A nanobody on a methylated-DNA–protein-cysteine S-methyltransferase domain: swaps at the interface

The surface the binder covers has two parts. One is a helix whose exposed side is largely nonpolar: Ala35, Ile36, Met37, Trp40 and Leu44, with Gly39 and His43 among them and Tyr4 and Tyr22 close by on other helices. The other is a loop running from Asn58 to Leu68, mostly polar, with Ser59, Lys60, Ser64 and Thr65 within reach and Met62 as a greasy exception. Arg33 sits just before the helix.

The target is a methylated-DNA-[protein]-cysteine S-methyltransferase DNA-binding domain-containing protein from Bacteria candidate phyla, and the sequence used may be one domain of it. The binder is a nanobody, a single antibody domain that makes contact mainly through three loops, CDR1 to CDR3. The structures are modelled, and each effect on binding is a computational judgement drawn from how a prediction model rates the interface; nothing here is measured.

Target sequence: MNFYAQVYKITKKIPPGKVSTYGQIASLISSPRAAIMVGWALHLTKPQDKVPWQRVINSKGMISTTCLDHPKEQQAFLLRQEKVKVNEIDGNYFIDLTKYLWWPRA

Starting design: QVQLVESGGGLVQAGGSLRLSCVVSGSVSDDFAIGWYRQAPGKQRELVAAILDERRILYVDSVKGRFTISKDNAKKTVYLQMNSLKPEDTADYFCNLVDPDSVEILVWGQGTQVTVSS

Predicted complex (target, then binder):
């Protein structure tokens, strides 16, 4: 299973209403220094892939990446639909990781 | 304080080549990541290629085998070698700087236009 497929498989395990970080996903696939590659892999998702890319944010609790297919405003909207509180501070979106971080069993 | 400057765009005939440069100026850690994106007229901005180091490189399928991304840490420059150019590659090309640990986009460049004529 290639790196992208491993990222998508793990991302699909994140429950609605919870979030993960790029670094957490990288660690779960035994590639702990690959956080940036996780971000790039999720940037490539299409709607038909059914990957909940909106549930992955950075280690600061921030929605930090954006492109037209994955706009930061859309990520915030999708998370709010899942009952995740998303705060906006100076044009940036933040989630309280102490409340919403996913704790996977394995 | 950190800035990105793209260069190397221009007009080229189909089948030709261009080499884009993304120069990072200002204070940046040794371990910086650069993504190249493009935006064609009337289209959405899309990722093209990205690099952290020689072992961690990404290409989208539409450019794989034609484009090569490389990084010169001494010059703080990332290159995008674009070969076998097609009219569909016509776009404004942007680089961005990403903190590889936090995966935070720190800055975007201003862009360089690539036009491929048939």
């Amino acid at each position: 299973m290639n790196f992208y497929a491993q990222v998508y498989k793990i991302t699909k395990k994140i429950p609605p209403g919870k979030v993960s970080t790029y670094g957490q996903i990288a660690s779960l696939i035994s590639s702990p220094r690959a956080a940036i590659m996780v971000g790039w892999a999720l940037h490539l998702t299409k709607p038909q892939d059914k990957v909940p890319w909106q549930r992955v944010i950075n280690s600061k609790g921030m929605i930090s990446t954006t492109c037209l297919d994955h706009p930061k405003e859309q990520q915030a909207f999708l998370l709010r639909q899942e009952k995740v509180k998303v705060n906006e501070i100076d044009g940036n979106y933040f989630i309280d990781l102490t409340k919403y971080l996913w704790w996977p069993r394995a | 304080q950190v800035q990105l400057v793209e260069s190397g765009g221009g007009l080229v005939q189909a089948g030709g080549s261009l080499r884009l440069s993304c120069v990072v100026s200002g204070s940046v850690s040794d371990d910086f990541a650069i993504g190249w994106y493009r935006q064609a007229p009337g289209k959405q901005r899309e990722l093209v290629a990205a690099i952290l180091d020689e072992r961690r490189i990404l290409y989208v399928d539409s450019v794989k085998g034609r484009f090569t991304i490389s990084k010169d840490n001494a010059k703080k420059t990332v290159y995008l070698q674009m070969n076998s150019l097609k009219p569909e590659d016509t776009a404004d090309y942007f680089c961005n700087l990403v903190d590889p640990d936090s995966v935070e986009i720190l800055v975007w460049g201003q862009g360089t236009q690539v036009t491929v004529s048939s």

Numbering simply counts along each chain, so it differs from standard antibody schemes. In the starting model, CDR2 lies on the helix through Ala50, Arg56 and Leu58. CDR3 spans both parts: Val98 and Val103 meet the helix, while Ser102, Glu104 and Ile105 meet the loop. Ala33 of CDR1 touches Ile36, and framework residues Tyr37, Gln44 and Leu47 add contacts at the edge, on His43, Leu44 and Leu68. Each step below is compared with the current lead, which at first is this design.

The first step pairs A33I in CDR1 with L58Y in CDR2. Ala33 rests against target Ile36, and Leu58 sits among Tyr4, Trp40 and Leu44. The pair is computed to be strongly unfavorable, and the start remains the current lead. The model gives no trustworthy placement for the variant, so its new contacts can't be read. Both swaps add bulk where the old side chains already touch the target, so crowding is a plausible cause, though the two can't be separated.

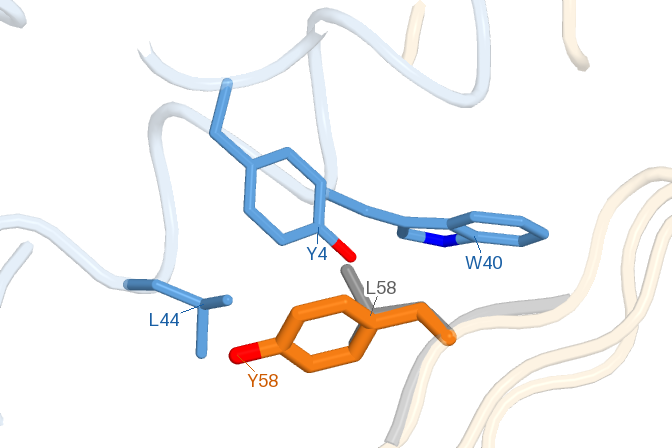
Close-up of L58Y laid onto the earlier design's pose, with the old side chain in gray, the new one in orange and target residues Tyr4, Trp40 and Leu44 in blue. In every panel, a dashed line is a polar contact in that particular model; the text counts only contacts that most of the models share.

The next step combines L58Q with V103T. Leu58 is again the residue among Tyr4, Trp40 and Leu44; Val103, in CDR3, touches Tyr22, Ala35 and Ile36 while its backbone hydrogen-bonds to Ser64. Predicted affinity falls sharply, and the lead is unchanged. Again the variant has no reliable pose. Both swaps put a polar group where a nonpolar side chain met mostly nonpolar neighbors, which probably costs favorable contact.

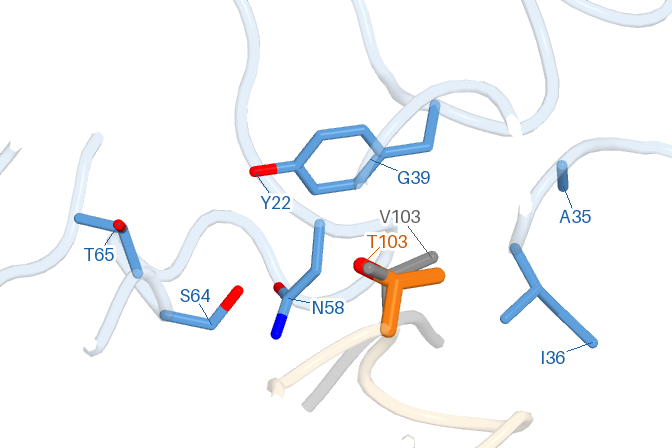
Close-up of V103T with target residues Tyr22, Ala35, Ile36, Gly39, Asn58, Ser64 and Thr65.

Two CDR2 swaps follow, I51M and R56L. Ile51 only grazes Trp40. Arg56 does more: its side chain hydrogen-bonds to the backbone of Arg33 and lies against Met37. Together the swaps are predicted to be deleterious, so neither is kept. Met51 still only grazes Trp40, and Leu56 keeps Met37 but loses the hydrogen bond, which a leucine side chain can't make. That loss is the likeliest reason, although binder Glu104 also loses its contact with Ser64.

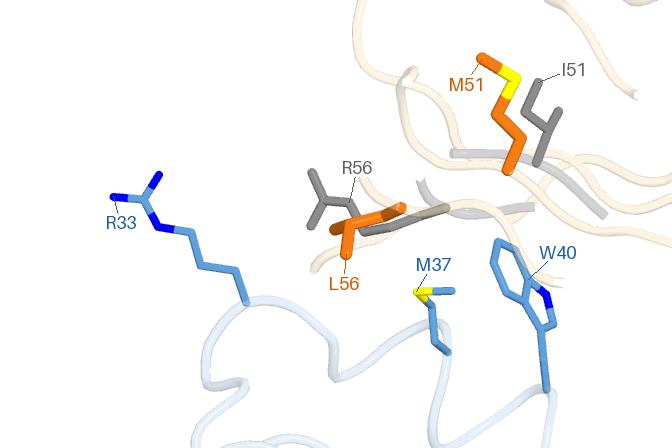
Close-up of R56L and I51M with target residues Arg33, Met37 and Trp40.

In CDR3, V98I and S102G are tried together. Val98 touches Ile36, and the backbone of Ser102 hydrogen-bonds to Asn58. The variant is predicted to bind much more weakly, and the start stays in the lead. No dependable pose comes out of the model. The old contacts don't explain so large a drop: isoleucine is only slightly bigger than valine, and glycine still has a backbone that could in principle hydrogen-bond.

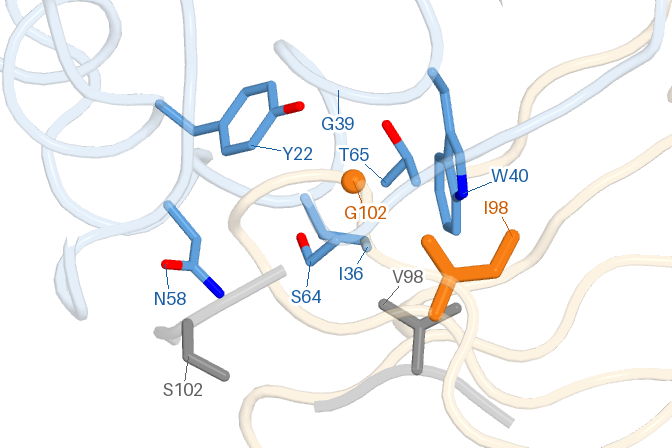
Close-up of S102G and V98I laid onto the earlier design's pose, with target residues Tyr22, Ile36, Gly39, Trp40, Asn58, Ser64 and Thr65.

The following step joins L52Y in CDR2 to S102H in CDR3. Leu52 barely reaches Ile36 and Trp40, and Ser102 offers just its backbone hydrogen bond to Asn58. This pair is computed to be strongly favorable, and both swaps carry forward in a new current lead. Tyr52 now lies firmly on Ile36. His102 keeps the backbone bond to Asn58, gains one to Ser64, and covers Asn58 and Lys60 with its side chain. Larger side chains at two thinly filled spots probably help, but the step doesn't show which swap matters more.

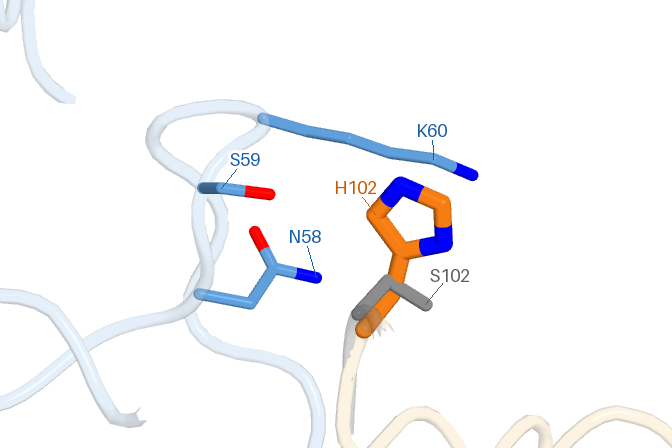
Close-up of S102H with target residues Asn58, Ser59 and Lys60.

With Tyr52 in place, Y52W and P100V are tested. Tyr52 lies on Ile36; Pro100, in CDR3, only skims Ala35 and Ile36. Predicted affinity falls, and the lead stands. Trp52 and Val100 both touch Ile36, and framework residues Tyr37, Arg45 and Glu46 pick up contacts with Cys67 or Leu68. In exchange, Ala33 loses Ile36 and Arg56 loses its hydrogen bond to the Arg33 backbone. The lost bond may outweigh the extra nonpolar contact.

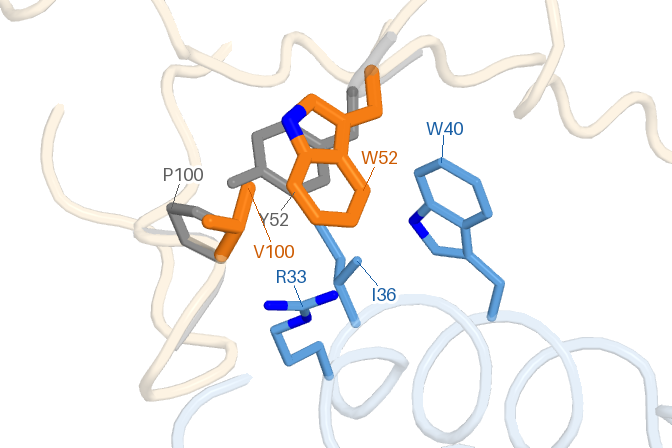
Close-up of Y52W and P100V with target residues Arg33, Ile36 and Trp40.

Back in CDR2, the swaps are A50F and R56Y. Ala50 is a small residue against Trp40. Arg56, in this lead, hydrogen-bonds to the Arg33 backbone and touches Met37 and Trp40, despite sitting near the like charge of Arg33. The result is predicted to be highly deleterious, and nothing is carried forward. Phe50 reaches both Ile36 and Trp40, but Tyr56 keeps only Met37, and Ala33 is displaced from Ile36. A likely reading is that the large ring at position 50 disturbs its neighbors, with the loss at Arg56 adding to the cost.

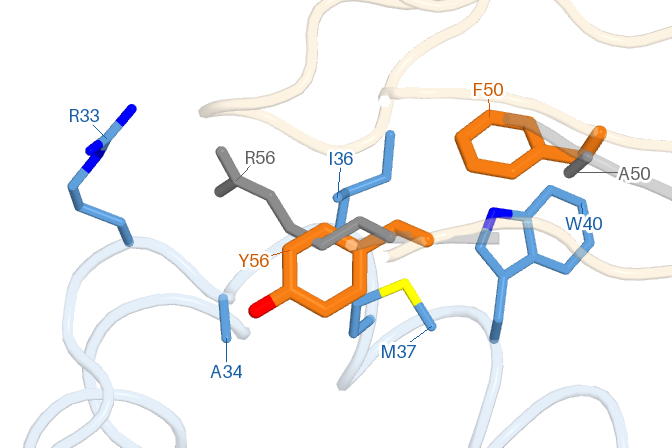
Close-up of R56Y and A50F with target residues Arg33, Ala34, Ile36, Met37 and Trp40.

Y52W returns, this time beside V103R. Tyr52 supplies the contact with Ile36, and Val103 touches Tyr22, Ala35 and Ile36, with its backbone bonded to Ser64. The pair is computed to be very unfavorable, leaving the lead as it was. The model can't place this variant with confidence. Arginine is long and charged, a poor match for the nonpolar contacts of Val103, so that swap is a reasonable suspect, though Trp52 may contribute.

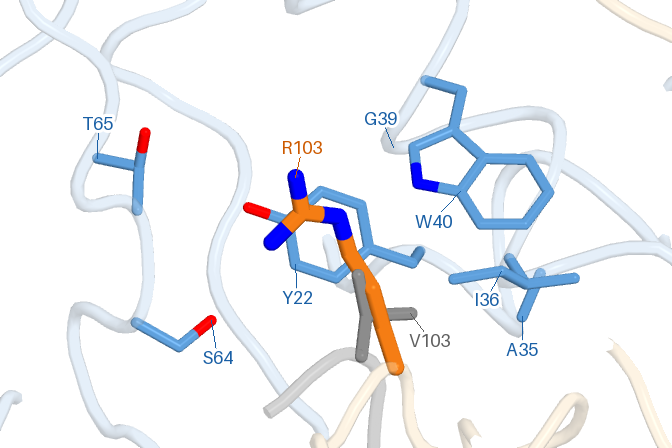
Close-up of V103R with target residues Tyr22, Ala35, Ile36, Gly39, Trp40, Ser64 and Thr65.

Two neighbors in CDR3 change next, D101F and H102Q. Asp101 comes close to Ala35 without real contact. His102 has backbone hydrogen bonds to Asn58 and Ser64 and a side chain against Asn58 and Lys60. The double swap is predicted to bind more tightly, and both changes enter the new current lead. Gln102 keeps all those contacts, and its side chain adds hydrogen bonds to Asn58 and Ser59, including one to the Ser59 backbone. Phe101 still barely meets Ala35, while Pro100 gains a backbone-to-backbone hydrogen bond with Ile36. An amide side chain suits this polar stretch, which makes Gln102 the likelier source of the gain, but Phe101 is not ruled out.

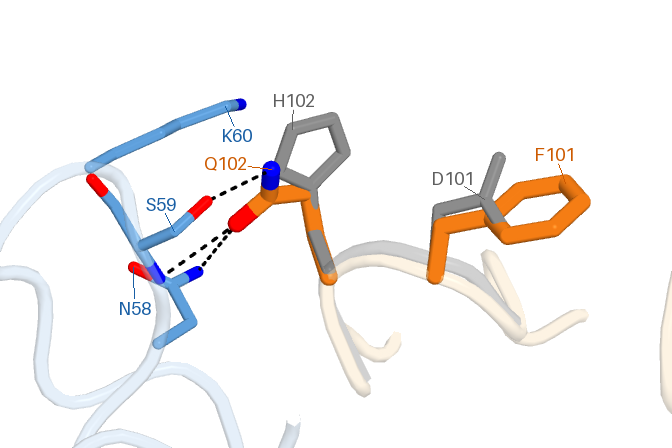
Close-up of H102Q and D101F with target residues Asn58, Ser59 and Lys60.

I57V in CDR2 is then paired with I105E at the end of CDR3. Ile57 only brushes Trp40. Ile105 touches Thr65 and shares a backbone-to-backbone hydrogen bond with Ser64. Predicted affinity drops steeply, so the lead holds. With no dependable pose, there are no new contacts to compare. I57V is a mild change at a marginal position, so the charged glutamate replacing a nonpolar side chain is the more likely problem.

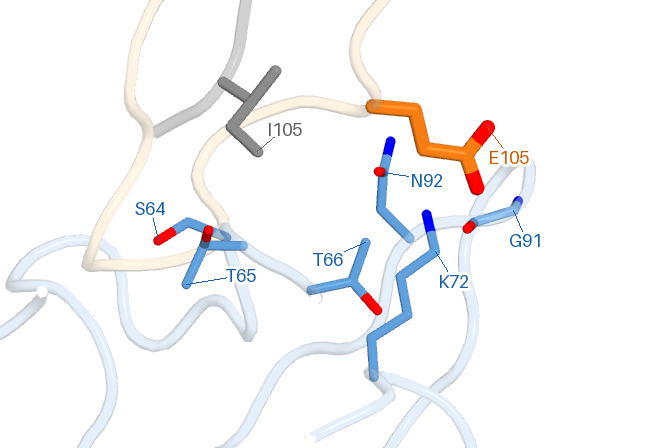
Close-up of I105E laid onto the earlier design's pose, with target residues Ser64, Thr65, Thr66, Lys72, Gly91 and Asn92.

R56K and V103M make up another step. Arg56 holds the Arg33 backbone and lies on Met37 and Trp40; Val103 fits against Tyr22, Ala35 and Ile36 and bonds to Ser64 through its backbone. The swaps are computed to be unfavorable, and both are dropped. Lys56 keeps the positive charge but touches only Met37, without the hydrogen bond. Met103 keeps its backbone bond, Tyr22 and Ile36, and trades Ala35 for Gly39. Pro100 gains contact with Ile36, but Glu104 loses Ser64 and Ile105 loses its backbone bond there. The missing arginine contacts probably matter, alongside this loosening at Ser64.

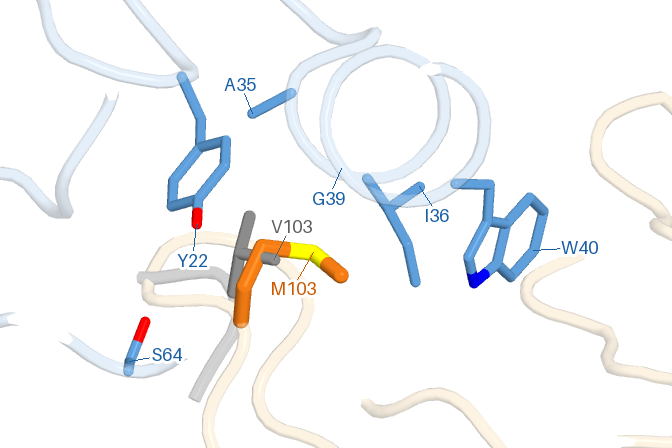
Close-up of V103M with target residues Tyr22, Ala35, Ile36, Gly39, Trp40 and Ser64.

Another CDR2 pair is Y52D with R56N, replacing the tyrosine on Ile36 and the arginine that bonds to the Arg33 backbone. It is predicted to bind more weakly, and the lead is kept. Asp52 touches Ile36 and Trp40, and Asn56 retains Met37 and Trp40 but not the hydrogen bond. Binder Glu54 gains a salt bridge with Arg33, and Pro100 rests on Ile36 but loses its backbone bond there; Gln102 gives up some contact with Asn58. The new salt bridge evidently doesn't make up for the combined losses.

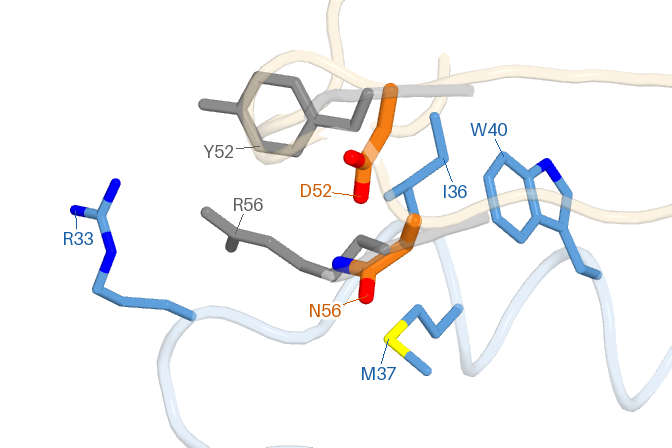
Close-up of R56N and Y52D with target residues Arg33, Ile36, Met37 and Trp40.

L58G and I105V come together next. Leu58 fills the space among Tyr4, Trp40 and Leu44, while Ile105 touches Thr65 and pairs with the Ser64 backbone. The effect is predicted to be severely deleterious, and the lead does not change. No pose can be relied on here either. Glycine has no side chain to cover the three residues around Leu58, which is the simplest explanation; I105V is a smaller change, but its share is unknown.

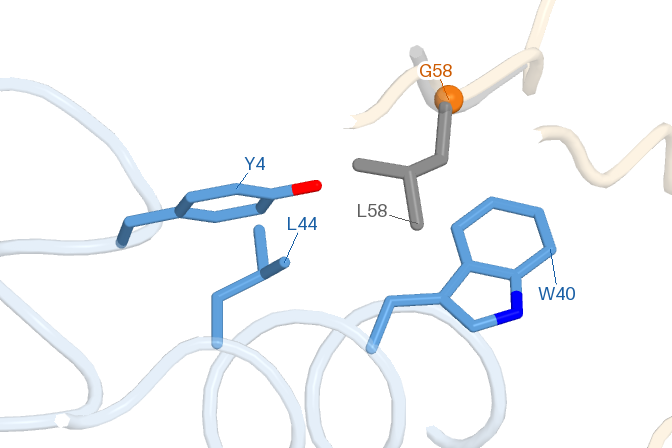
Close-up of L58G laid onto the earlier design's pose, with target residues Tyr4, Trp40 and Leu44.

I51Y and Y52V alter adjacent CDR2 residues, Ile51 at the fringe of Trp40 and Tyr52 on Ile36. Predicted affinity falls by a large margin, so neither swap survives. Tyr51 still only grazes Trp40, whereas Val52 reaches Ile36, Met37 and Trp40. Gln44 gains a hydrogen bond to Asp69, and Leu47 and Leu58 gain helix contacts. Arg56 loses Trp40, and Ile105 loses its bond to Ser64. On count alone the interface looks no poorer, so the contacts don't explain the size of the fall.

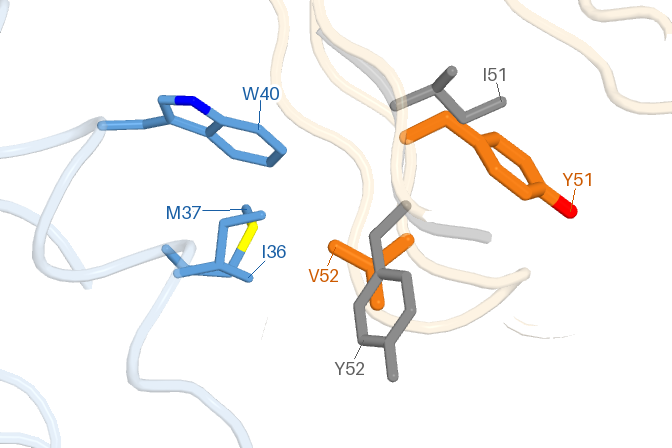
Close-up of Y52V and I51Y with target residues Ile36, Met37 and Trp40.

In the next step, I57F enlarges a residue that barely meets Trp40, and E104Y replaces one that forms a salt bridge with Lys60 and touches Met62 and Ser64. The pair is computed to be unfavorable, and the lead remains. Phe57 only skims Met37 and Trp40. Tyr104 keeps Met62 and Ser64 but, being uncharged, can't form the salt bridge, a probable cause of the decline. Backbone bonds from Pro100 to Ile36 and from Gln102 to Ser64 disappear as well.

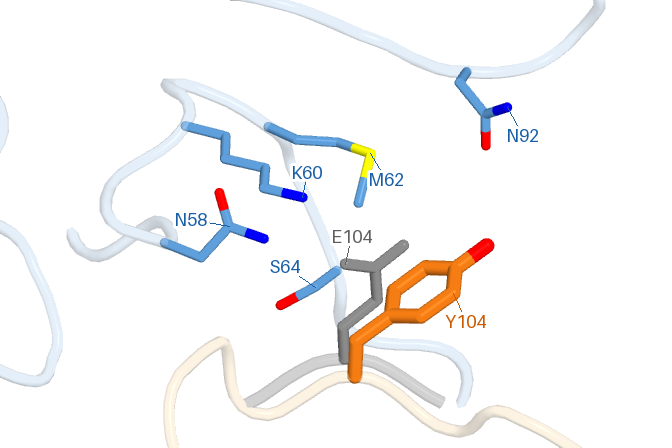
Close-up of E104Y with target residues Asn58, Lys60, Met62, Ser64 and Asn92.

I51L and P100S form another pair. Ile51 is still marginal at Trp40, and Pro100 shares its backbone hydrogen bond with Ile36. The variant is predicted to be deleterious and is set aside. Leu51 changes little locally. Ser100 keeps the backbone bond and even touches Ile36, and Tyr52 gains Trp40. Against that, Arg56 loses Trp40 and Ile105 its backbone bond to Ser64. Those losses may contribute, but the contacts give no clear reason.

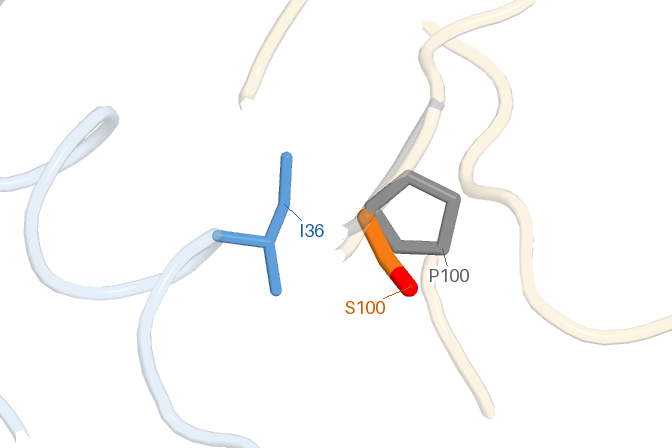
Close-up of P100S with target residue Ile36.

The overall best is therefore the lead carrying L52Y, D101F and S102Q relative to the start, and it is predicted to bind far more tightly than the starting design.

Final design: QVQLVESGGGLVQAGGSLRLSCVVSGSVSDDFAIGWYRQAPGKQRELVAAIYDERRILYVDSVKGRFTISKDNAKKTVYLQMNSLKPEDTADYFCNLVDPFQVEILVWGQGTQVTVSS

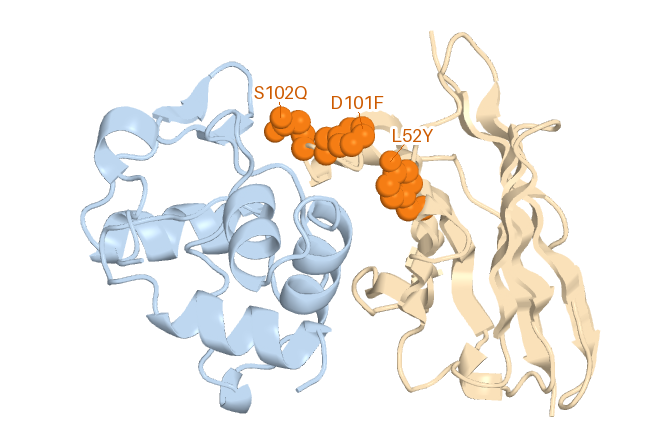
The whole final complex, with the target in pale blue, the binder in pale orange and the side chains that differ from the start as orange spheres.

What this target wants, as far as the predictions go, is a nonpolar fit on the helix and polar contact along the loop. Leu58 is best left alone: tyrosine, glutamine and glycine all come with large predicted losses, each alongside another swap. Val103 likewise favors a compact nonpolar side chain over threonine, arginine or methionine. At position 52, tyrosine on Ile36 is favored over tryptophan, aspartate and valine, though always in paired tests. Arg56 appears worth keeping for its hydrogen bond to the Arg33 backbone, since leucine, tyrosine, lysine and asparagine all lose it in variants that score worse.

Facing the loop, position 102 favors a side chain that can reach Asn58, Ser59 and Lys60, with glutamine ahead of histidine, while Glu104 suits Lys60 through its opposite charge. Ile105 is best kept, as both glutamate and valine accompany steep predicted losses. The predictions advise against polar or charged groups in the nonpolar contacts of Leu58 and Val103, and against assuming that more contacts mean better binding. Since every step changes two residues at once, these are preferences to test singly, not settled rules.